The surface this nanobody covers on small ribosomal subunit protein uS5c from Emiliania huxleyi is formed mainly by a strand and a neighboring helix, where a patch of valines lies beside glutamates and arginines. All structures and outcomes here are computed predictions, and experiments might show different effects on binding.

Target sequence: MVDRKRNYKDRDNRVEWEERVVSVQRVTKVVKGGKKLSFRAVVVVGDQQGKVGVGVGKASDVSTAVRKGVTDGKKNVITVPLTSSNSIPHKINGRFGAAKLVLRPSAPGCGVIAGGAPRIVLELAGIKNILSKQLGSNSLLNNARATIDGLSNLRTFVA

Starting nanobody: QVQLVESGGGLVQPGGSLRLSCAASGFTIGGYAMTWVRQAPGKGPEWIAVIIGDVSIPRTDSTKGRFTISRDNAKNTLYLQMTSLKPEDTALYYCAKGRYLSDPDDIDYRGPGTQVTVSS

Computed backbone of the complex, before any changes:
């Protein structure tokens, strides 16, 4: 443990971001003169209060790739209009590349019904009750981004 | 409620092998940095290895190449495979959940640990 003089208890300045990994992949790129090893990290950041972002980082080592992904995700945050039951206000489709999914509101107590990458996005957004169905590609990054696409297009009902 | 419970420790002869398990509940381990830490009597804690996604990162040179961290996301269980055990590996071994992906050594939850004793 490194003992540093910092005010870690200053609660007035910070949103408490949760960070979760979707994937870390080893990437071998063929270049002039051989192969170059790098890592690609796909991460989700969210405050569990409606704000969520998906980030991608690439670097020669895992820790740096993950850190870059976290920074990237914090730059690409959307705000989700959560209902009082911690769901979404209406059915919506999300799309990115070949990834497609349907998001439907659900009742309190139903939980988050979603596959891998969409589940992570929905949870970190603070959604507690939702039904999700993947309709296209199995790409983890594209499905995370398709979830962001759907969530970013949600409308708040106005009487 | 976050809970981590280690098992698989015990008494083993030098040169032997053990596999430690850490059953997690209250969260899904696949989304976090997960760590094995050991603490010998009278010594400070020692970070053995971290796993982020499917990539493991050794932390301690003396166990590098002998100890392998892994996880099974379907069982929500973290593992430490130990081989070529030495008396110096005698310690309490515990698993831990990192608070942040960007700083995986900042632990927010740990288990009670499982004792590993390497002796003739």
């Amino acid at each position: 443990m490194v003992d540093r003089k910092r005010n870690y208890k200053d609660r007035d300045n910070r949103v408490e971001w949760e960070e979760r990994v979707v994937s870390v992949q080893r990437v071998t790129k063929v270049v002039k003169g051989g192969k170059k090893l790098s890592f690609r990290a796909v991460v989700v950041v969210g405050d569990q209060q409606g704000k969520v972002g998906v980030g991608v980082g690439k670097a020669s080592d895992v820790s740096t790739a993950v850190r870059k992904g976290v920074t990237d995700g914090k730059k690409n945050v959307i705000t989700v209009p959560l209902t009082s039951s911690n769901s979404i206000p209406h059915k919506i489709n999300g799309r990115f590349g070949a990834a497609k999914l349907v998001l439907r509101p659900s009742a309190p107590g139903c939980g988050v019904i979603a596959g891998g990458a969409p589940r992570i996005v929905l949870e970190l957004a603070g959604i507690k009750n939702i039904l999700s169905k993947q309709l296209g590609s199995n790409s983890l990054l594209n499905n995370a981004r398709a979830t962001i696409d759907g969530l970013s297009n949600l409308r708040t009902f106005v009487a | 409620q976050v809970q981590l419970v280690e098992s698989g420790g015990g008494l083993v002869q030098p040169g032997g092998s053990l596999r430690l398990s850490c059953a997690a509940s209250g969260f899904t381990i696949g989304g976090y940095a997960m760590t094995w830490v050991r603490q010998a009597p009278g010594k400070g804690p020692e970070w053995i290895a971290v796993i982020i996604g499917d990539v493991s990162i050794p932390r301690t040179d003396s166990t590098k190449g002998r100890f392998t961290i892994s996880r099974d996301n379907a069982k929500n269980t973290l593992y430490l495979q130990m081989t070529s055990l030495k008396p110096e590996d005698t310690a309490l071994y515990y698993c831990a959940k990192g608070r942040y992906l960007s700083d995986p050594d900042d632990i927010d939850y740990r288990g009670p640990g499982t004792q590993v004793t390497v002796s003739s």

Numbering is sequential along each chain and follows no antibody scheme. At the start, binder Gly31 in CDR1 pairs its backbone with that of target Val21, while Ile52, Val55 and Ile57 in CDR2 gather around target Val62. In CDR3, Tyr100, Leu101 and Ser102 meet target Glu19. Each round modifies the incumbent, the best design so far, and is compared with it.

Round 1 changes Gly53 to Leu in CDR2, where the glycine only grazes target Val21 and Val24. The variant scores far below the incumbent and is dropped. It cannot be placed reliably on the target, so there are no trustworthy contacts to explain the loss.

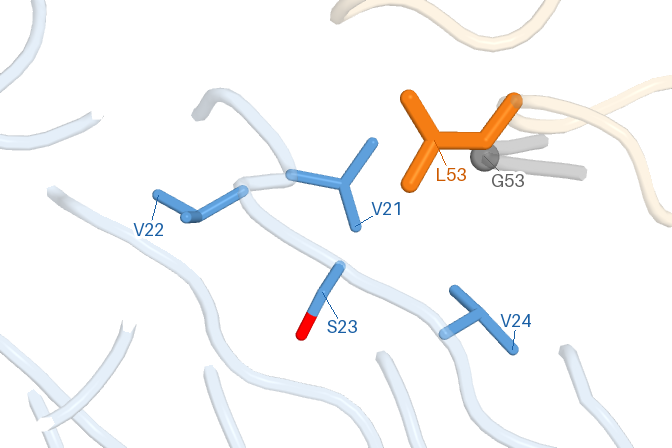
Gly53 to Leu beside target Val21 to Val24, with the old side chain gray, the new one orange and target residues blue. In every panel, a dashed line is a polar contact in that particular model; the text follows the consensus of the predictions, so the two can differ.

Round 2 changes Gly30 to Val in CDR1, at a position in faint contact with target Val21. The two designs come out about level, and the incumbent stays. Val30 makes a backbone hydrogen bond to target Arg20, and binder Thr28 also bonds to that arginine, but binder Tyr32 loses its hydrogen bonds to target Glu18 and Arg20. The gains and losses may cancel.

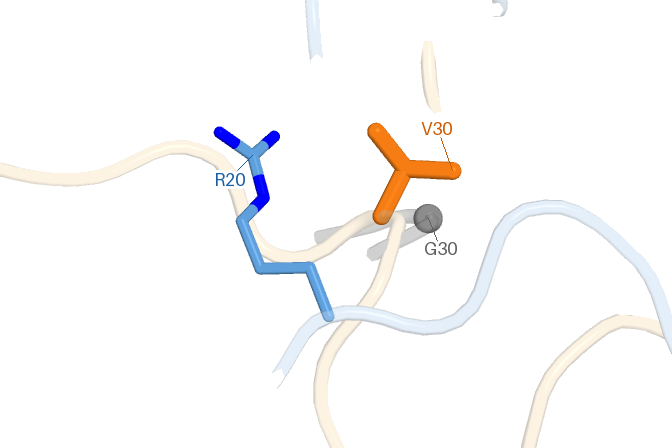
Gly30 to Val beside target Arg20.

Round 3 combines Thr28 to Ser in CDR1 with Gly53 to Asp. The threonine has no stable target contact, and the glycine brushes target Val21 and Val24. The modelled interface improves, and both changes are carried forward. Ser28 remains unengaged, whereas Asp53 rests against target Ser23 and Val24 and hydrogen-bonds to the Val24 backbone. Binder Ile52 also gains contact with target Val21 and Val66. The contacts point to the aspartate, although this round alone cannot separate the two changes.

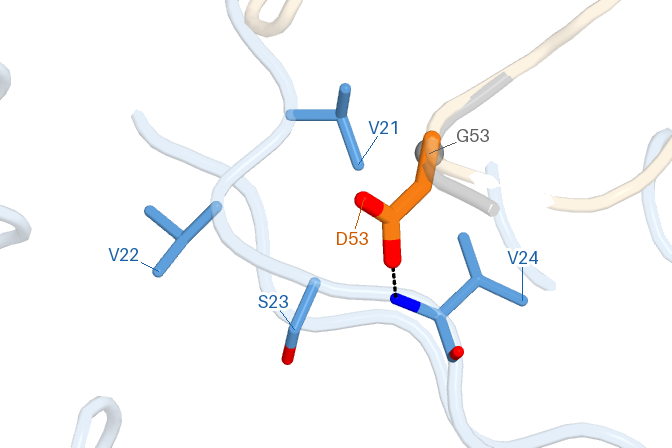
Gly53 to Asp beside target Val21 to Val24.

Round 4 changes Pro104 to Leu in CDR3, where the proline makes no lasting contact with the target. The calculation strongly disfavors this, and proline is retained. No dependable binding arrangement emerges for the variant. Proline restricts the backbone, so it may hold the loop in the shape that its neighbors need to reach the target.

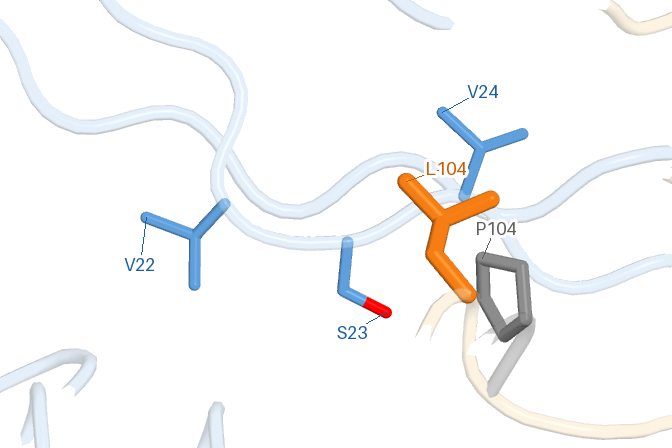
Pro104 to Leu near target Val22, Ser23 and Val24, with the earlier binder superimposed on the variant.

Round 5 changes Asp54 to Ser, at a CDR2 position with no regular partner on the target. The result is essentially a tie, so aspartate stays. Ser54 just skims target Val24, probably too lightly to matter.

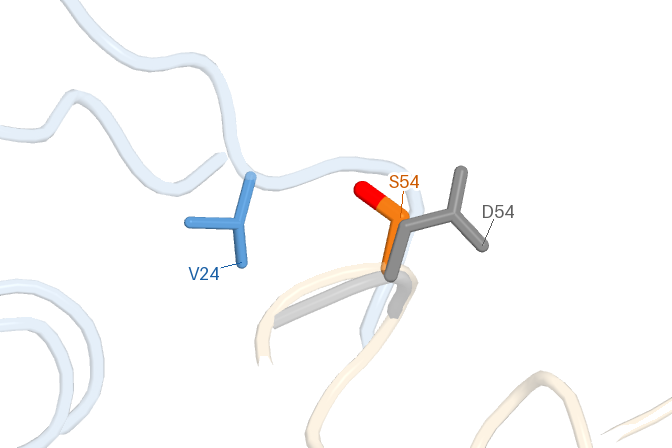
Asp54 to Ser beside target Val24.

Round 6 changes Asp53 to Gly, removing the side chain that lies against target Ser23 and Val24 and bonds to the latter's backbone. The modelled interface deteriorates, and Asp53 is kept. Glycine makes only glancing contact with target Val21 and Val24, binder Ile52 leaves target Val21 and Val66, and binder Val55 leaves Val24. New salt bridges, from binder Lys97 to target Glu18 and binder Asp106 to target Arg6, do not compensate, and binder Arg99 comes close to the like-charged Arg6. Because Ser28 is still present, this round isolates the benefit of Asp53, which plausibly seats CDR2 against the strand.

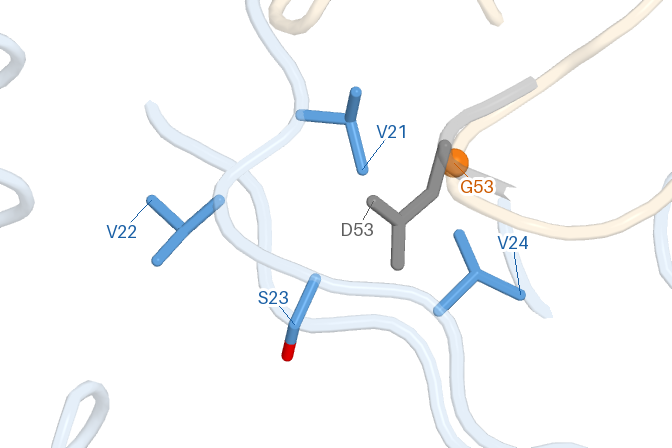
Asp53 to Gly beside target Val21 to Val24.

Round 7 changes Leu101 to Ile in CDR3. The leucine sits among target Glu19, Arg20, Val21, Val43 and Val66, with a backbone hydrogen bond to Glu19. This design scores above the incumbent and replaces it. Ile101 preserves those contacts and also reaches target Val70, suggesting that branching nearer the backbone suits the hydrophobic patch between strand and helix in this setting.

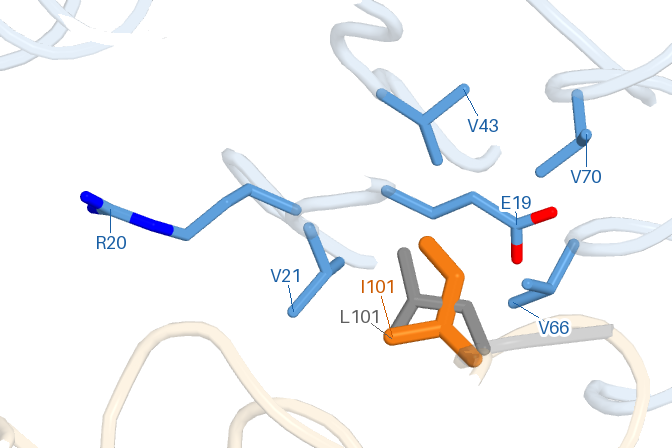
Leu101 to Ile among target Glu19, Arg20, Val21, Val43, Val66 and Val70.

Round 8 pairs Tyr32 to His with Ile101 to Val. The tyrosine hydrogen-bonds to target Glu18 and Arg20 and leans on the arginine, while the isoleucine spans the patch between strand and helix. The calculation shows no clear preference, and neither change is adopted. His32 holds on to Arg20 but not Glu18. Val101 keeps its backbone bond but lies against only target Glu19 and Val66, and binder Ile52 and Ser102 lose touch with target Val66 and Val70, respectively. The contacts do not explain why this sparser interface fares as well.

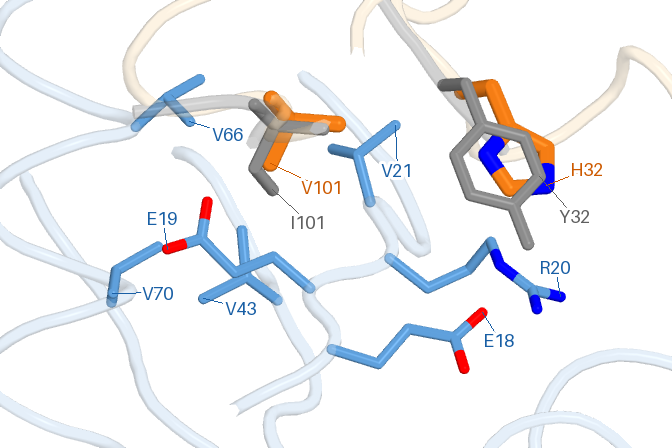
Tyr32 to His and Ile101 to Val, with target Glu18 to Val21, Val43, Val66 and Val70.

Round 9 changes Ile107 to Leu, at a CDR3 position without persistent target contact. The variant is favored by the calculation and becomes the incumbent. Leu107 does not engage the target either, and binder Ile52 loses contact with target Val66. An effect on loop shape is possible, but the contacts leave the gain unexplained.

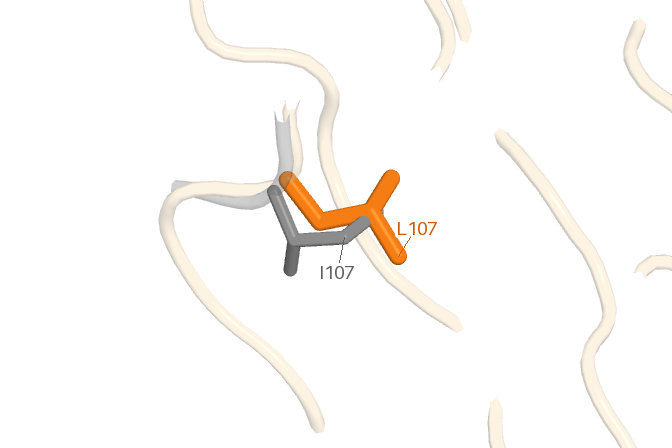
Ile107 to Leu, with no target residue close enough to be drawn.

Round 10 changes Gly30 to Ile, replacing the CDR1 glycine that grazes target Val21. The modelled interface improves, and Ile30 is carried forward. It forms a backbone hydrogen bond to target Arg20, while binder Ile52 comes away from target Val62. Valine made the same bond without a gain, so the bond alone is not the explanation. The difference may lie in binder Tyr32 keeping its bond to target Glu18 here, or in the changes adopted since.

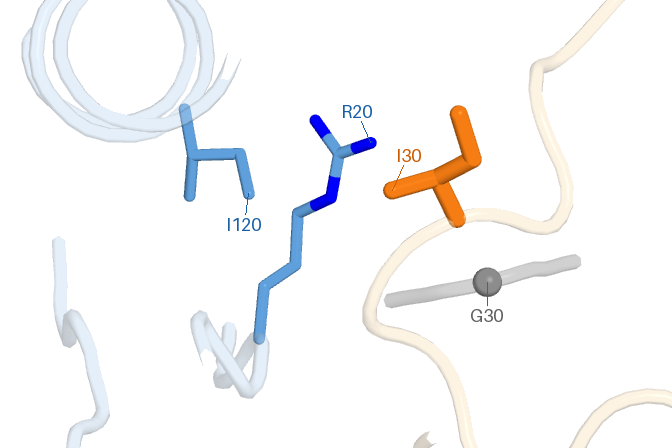
Gly30 to Ile with target Arg20 and Ile120.

Round 11 changes Tyr100 to Phe in CDR3, where the tyrosine hydrogen-bonds to target Glu16 and lies along Glu19. The variant scores about even with the incumbent, which stands. Phe100 gives up the hydrogen bond but still covers Glu19, and binder Pro45 picks up contact with target Met1. The ring therefore seems to matter more than its hydroxyl.

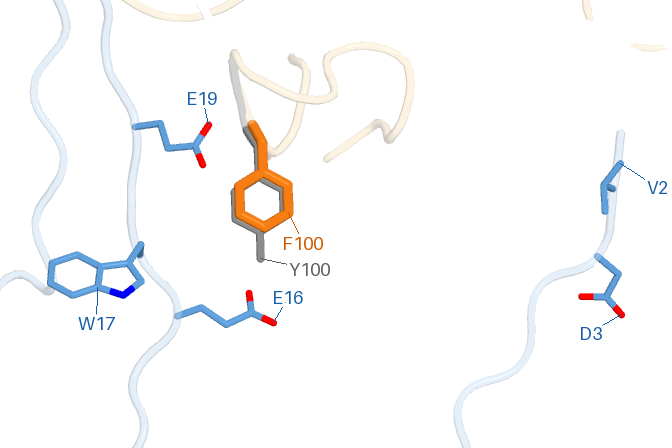
Tyr100 to Phe with target Val2, Asp3, Glu16, Trp17 and Glu19.

Round 12 changes Ser102 to Thr in CDR3. The serine bonds to target Glu19 through both backbone and side chain, and touches target Arg67 and Val70. The modelled interface is about as good as before, so serine remains. Thr102 retains these interactions, adding packing against Glu19 and a backbone bond to Arg67. Losses elsewhere may offset this: binder Tyr32 releases target Glu18, binder Tyr100 releases target Glu16, and binder Arg99 and Arg110 approach the like charges of target Arg11 and Lys5.

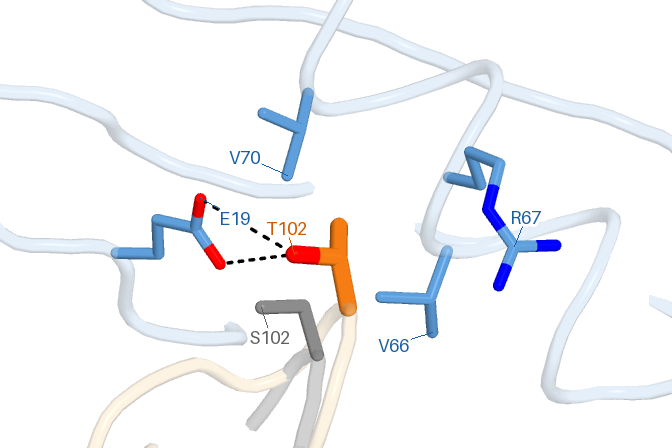
Ser102 to Thr with target Glu19, Val66, Arg67 and Val70.

Round 13 combines Asp54 to Lys with Ile101 to Leu. The aspartate has no settled contact, and the isoleucine covers the target from Glu19 across to Val70. The pair is neither favored nor disfavored to any clear degree and is not kept. Lys54 finds no partner, and Leu101 holds the isoleucine's contacts except for Val70. The binder also shifts: its Ile52 meets target Val66, its Ser102 trades packing against target Arg67 for contact and a hydrogen bond with target Tyr8, and its Tyr100 loses the bond to target Glu16. This rearrangement may mask leucine's earlier disadvantage.

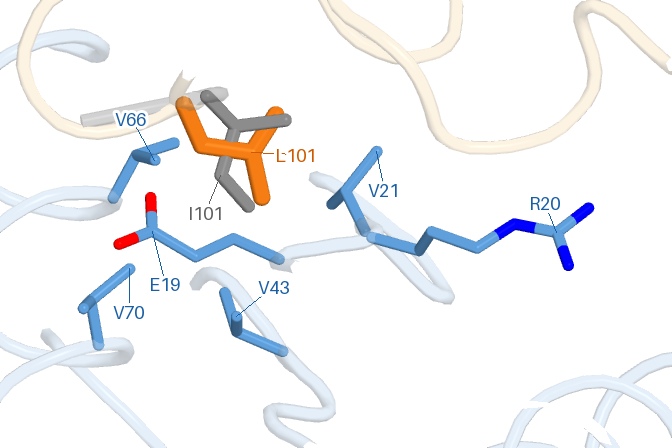
Ile101 to Leu among target Glu19, Arg20, Val21, Val43, Val66 and Val70.

Round 14 changes Asp53 to Tyr, where the aspartate contacts target Ser23 and Val24 and bonds to the Val24 backbone. The designs score about the same, and aspartate stays. Tyr53 lacks that bond but spreads over target Val21, Ser23 and Val24. Binder Ile52 regains target Val62, and binder Asp54 makes a backbone bond to target Arg26. In CDR1, Ile30 loses its bond to target Arg20, while Tyr32 gains one and stops packing against target Glu18 and Arg20. Broader packing may substitute for the aspartate's bond, and size alone seems unlikely to explain leucine's result here in the starting design.

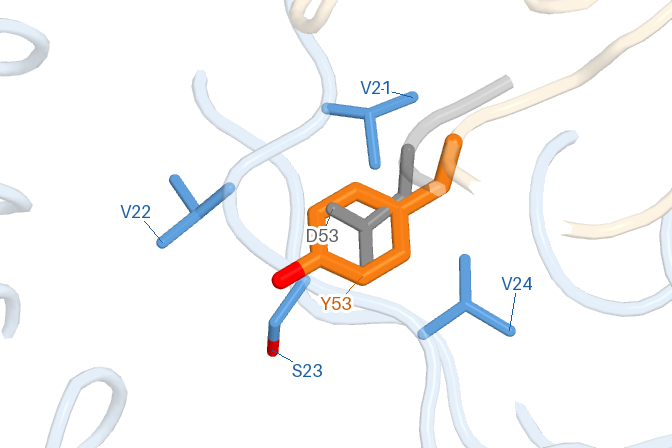
Asp53 to Tyr beside target Val21 to Val24.

The best design overall comes from round 10 and carries Thr28 to Ser, Gly30 to Ile, Gly53 to Asp, Leu101 to Ile and Ile107 to Leu. It scores far above the start, and its interface is predicted with confidence.

Final nanobody: QVQLVESGGGLVQPGGSLRLSCAASGFSIIGYAMTWVRQAPGKGPEWIAVIIDDVSIPRTDSTKGRFTISRDNAKNTLYLQMTSLKPEDTALYYCAKGRYISDPDDLDYRGPGTQVTVSS

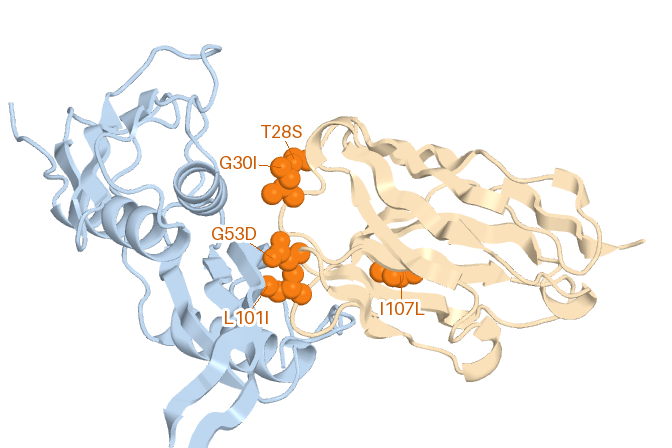
The whole final complex, with the target pale blue, the binder pale orange and side chains that differ from the start as orange spheres.

The predictions favor a binder that hydrogen-bonds along the target strand while covering the adjacent valines. Binder positions 30, 31, 101 and 102 supply backbone bonds to target Glu19, Arg20 and Val21. Hydrophobic side chains at binder 52, 55, 57 and 101 cover the valine patch, and binder Asp103 and Asp106 meet target Arg4 at the edge, the former through a salt bridge. Isoleucine is favored at 30 and 101, although valine and leucine at 101 each hold level alongside a second change. Position 53 does best with a side chain that engages target Ser23 and Val24, either aspartate or tyrosine. Tyrosine or phenylalanine serves at 100, serine or threonine at 102, and leucine is preferred to isoleucine at 107, while 54 is tolerant. The predictions argue against glycine or leucine at 53, and against leucine in place of Pro104, even though that proline has no stable contact with the target.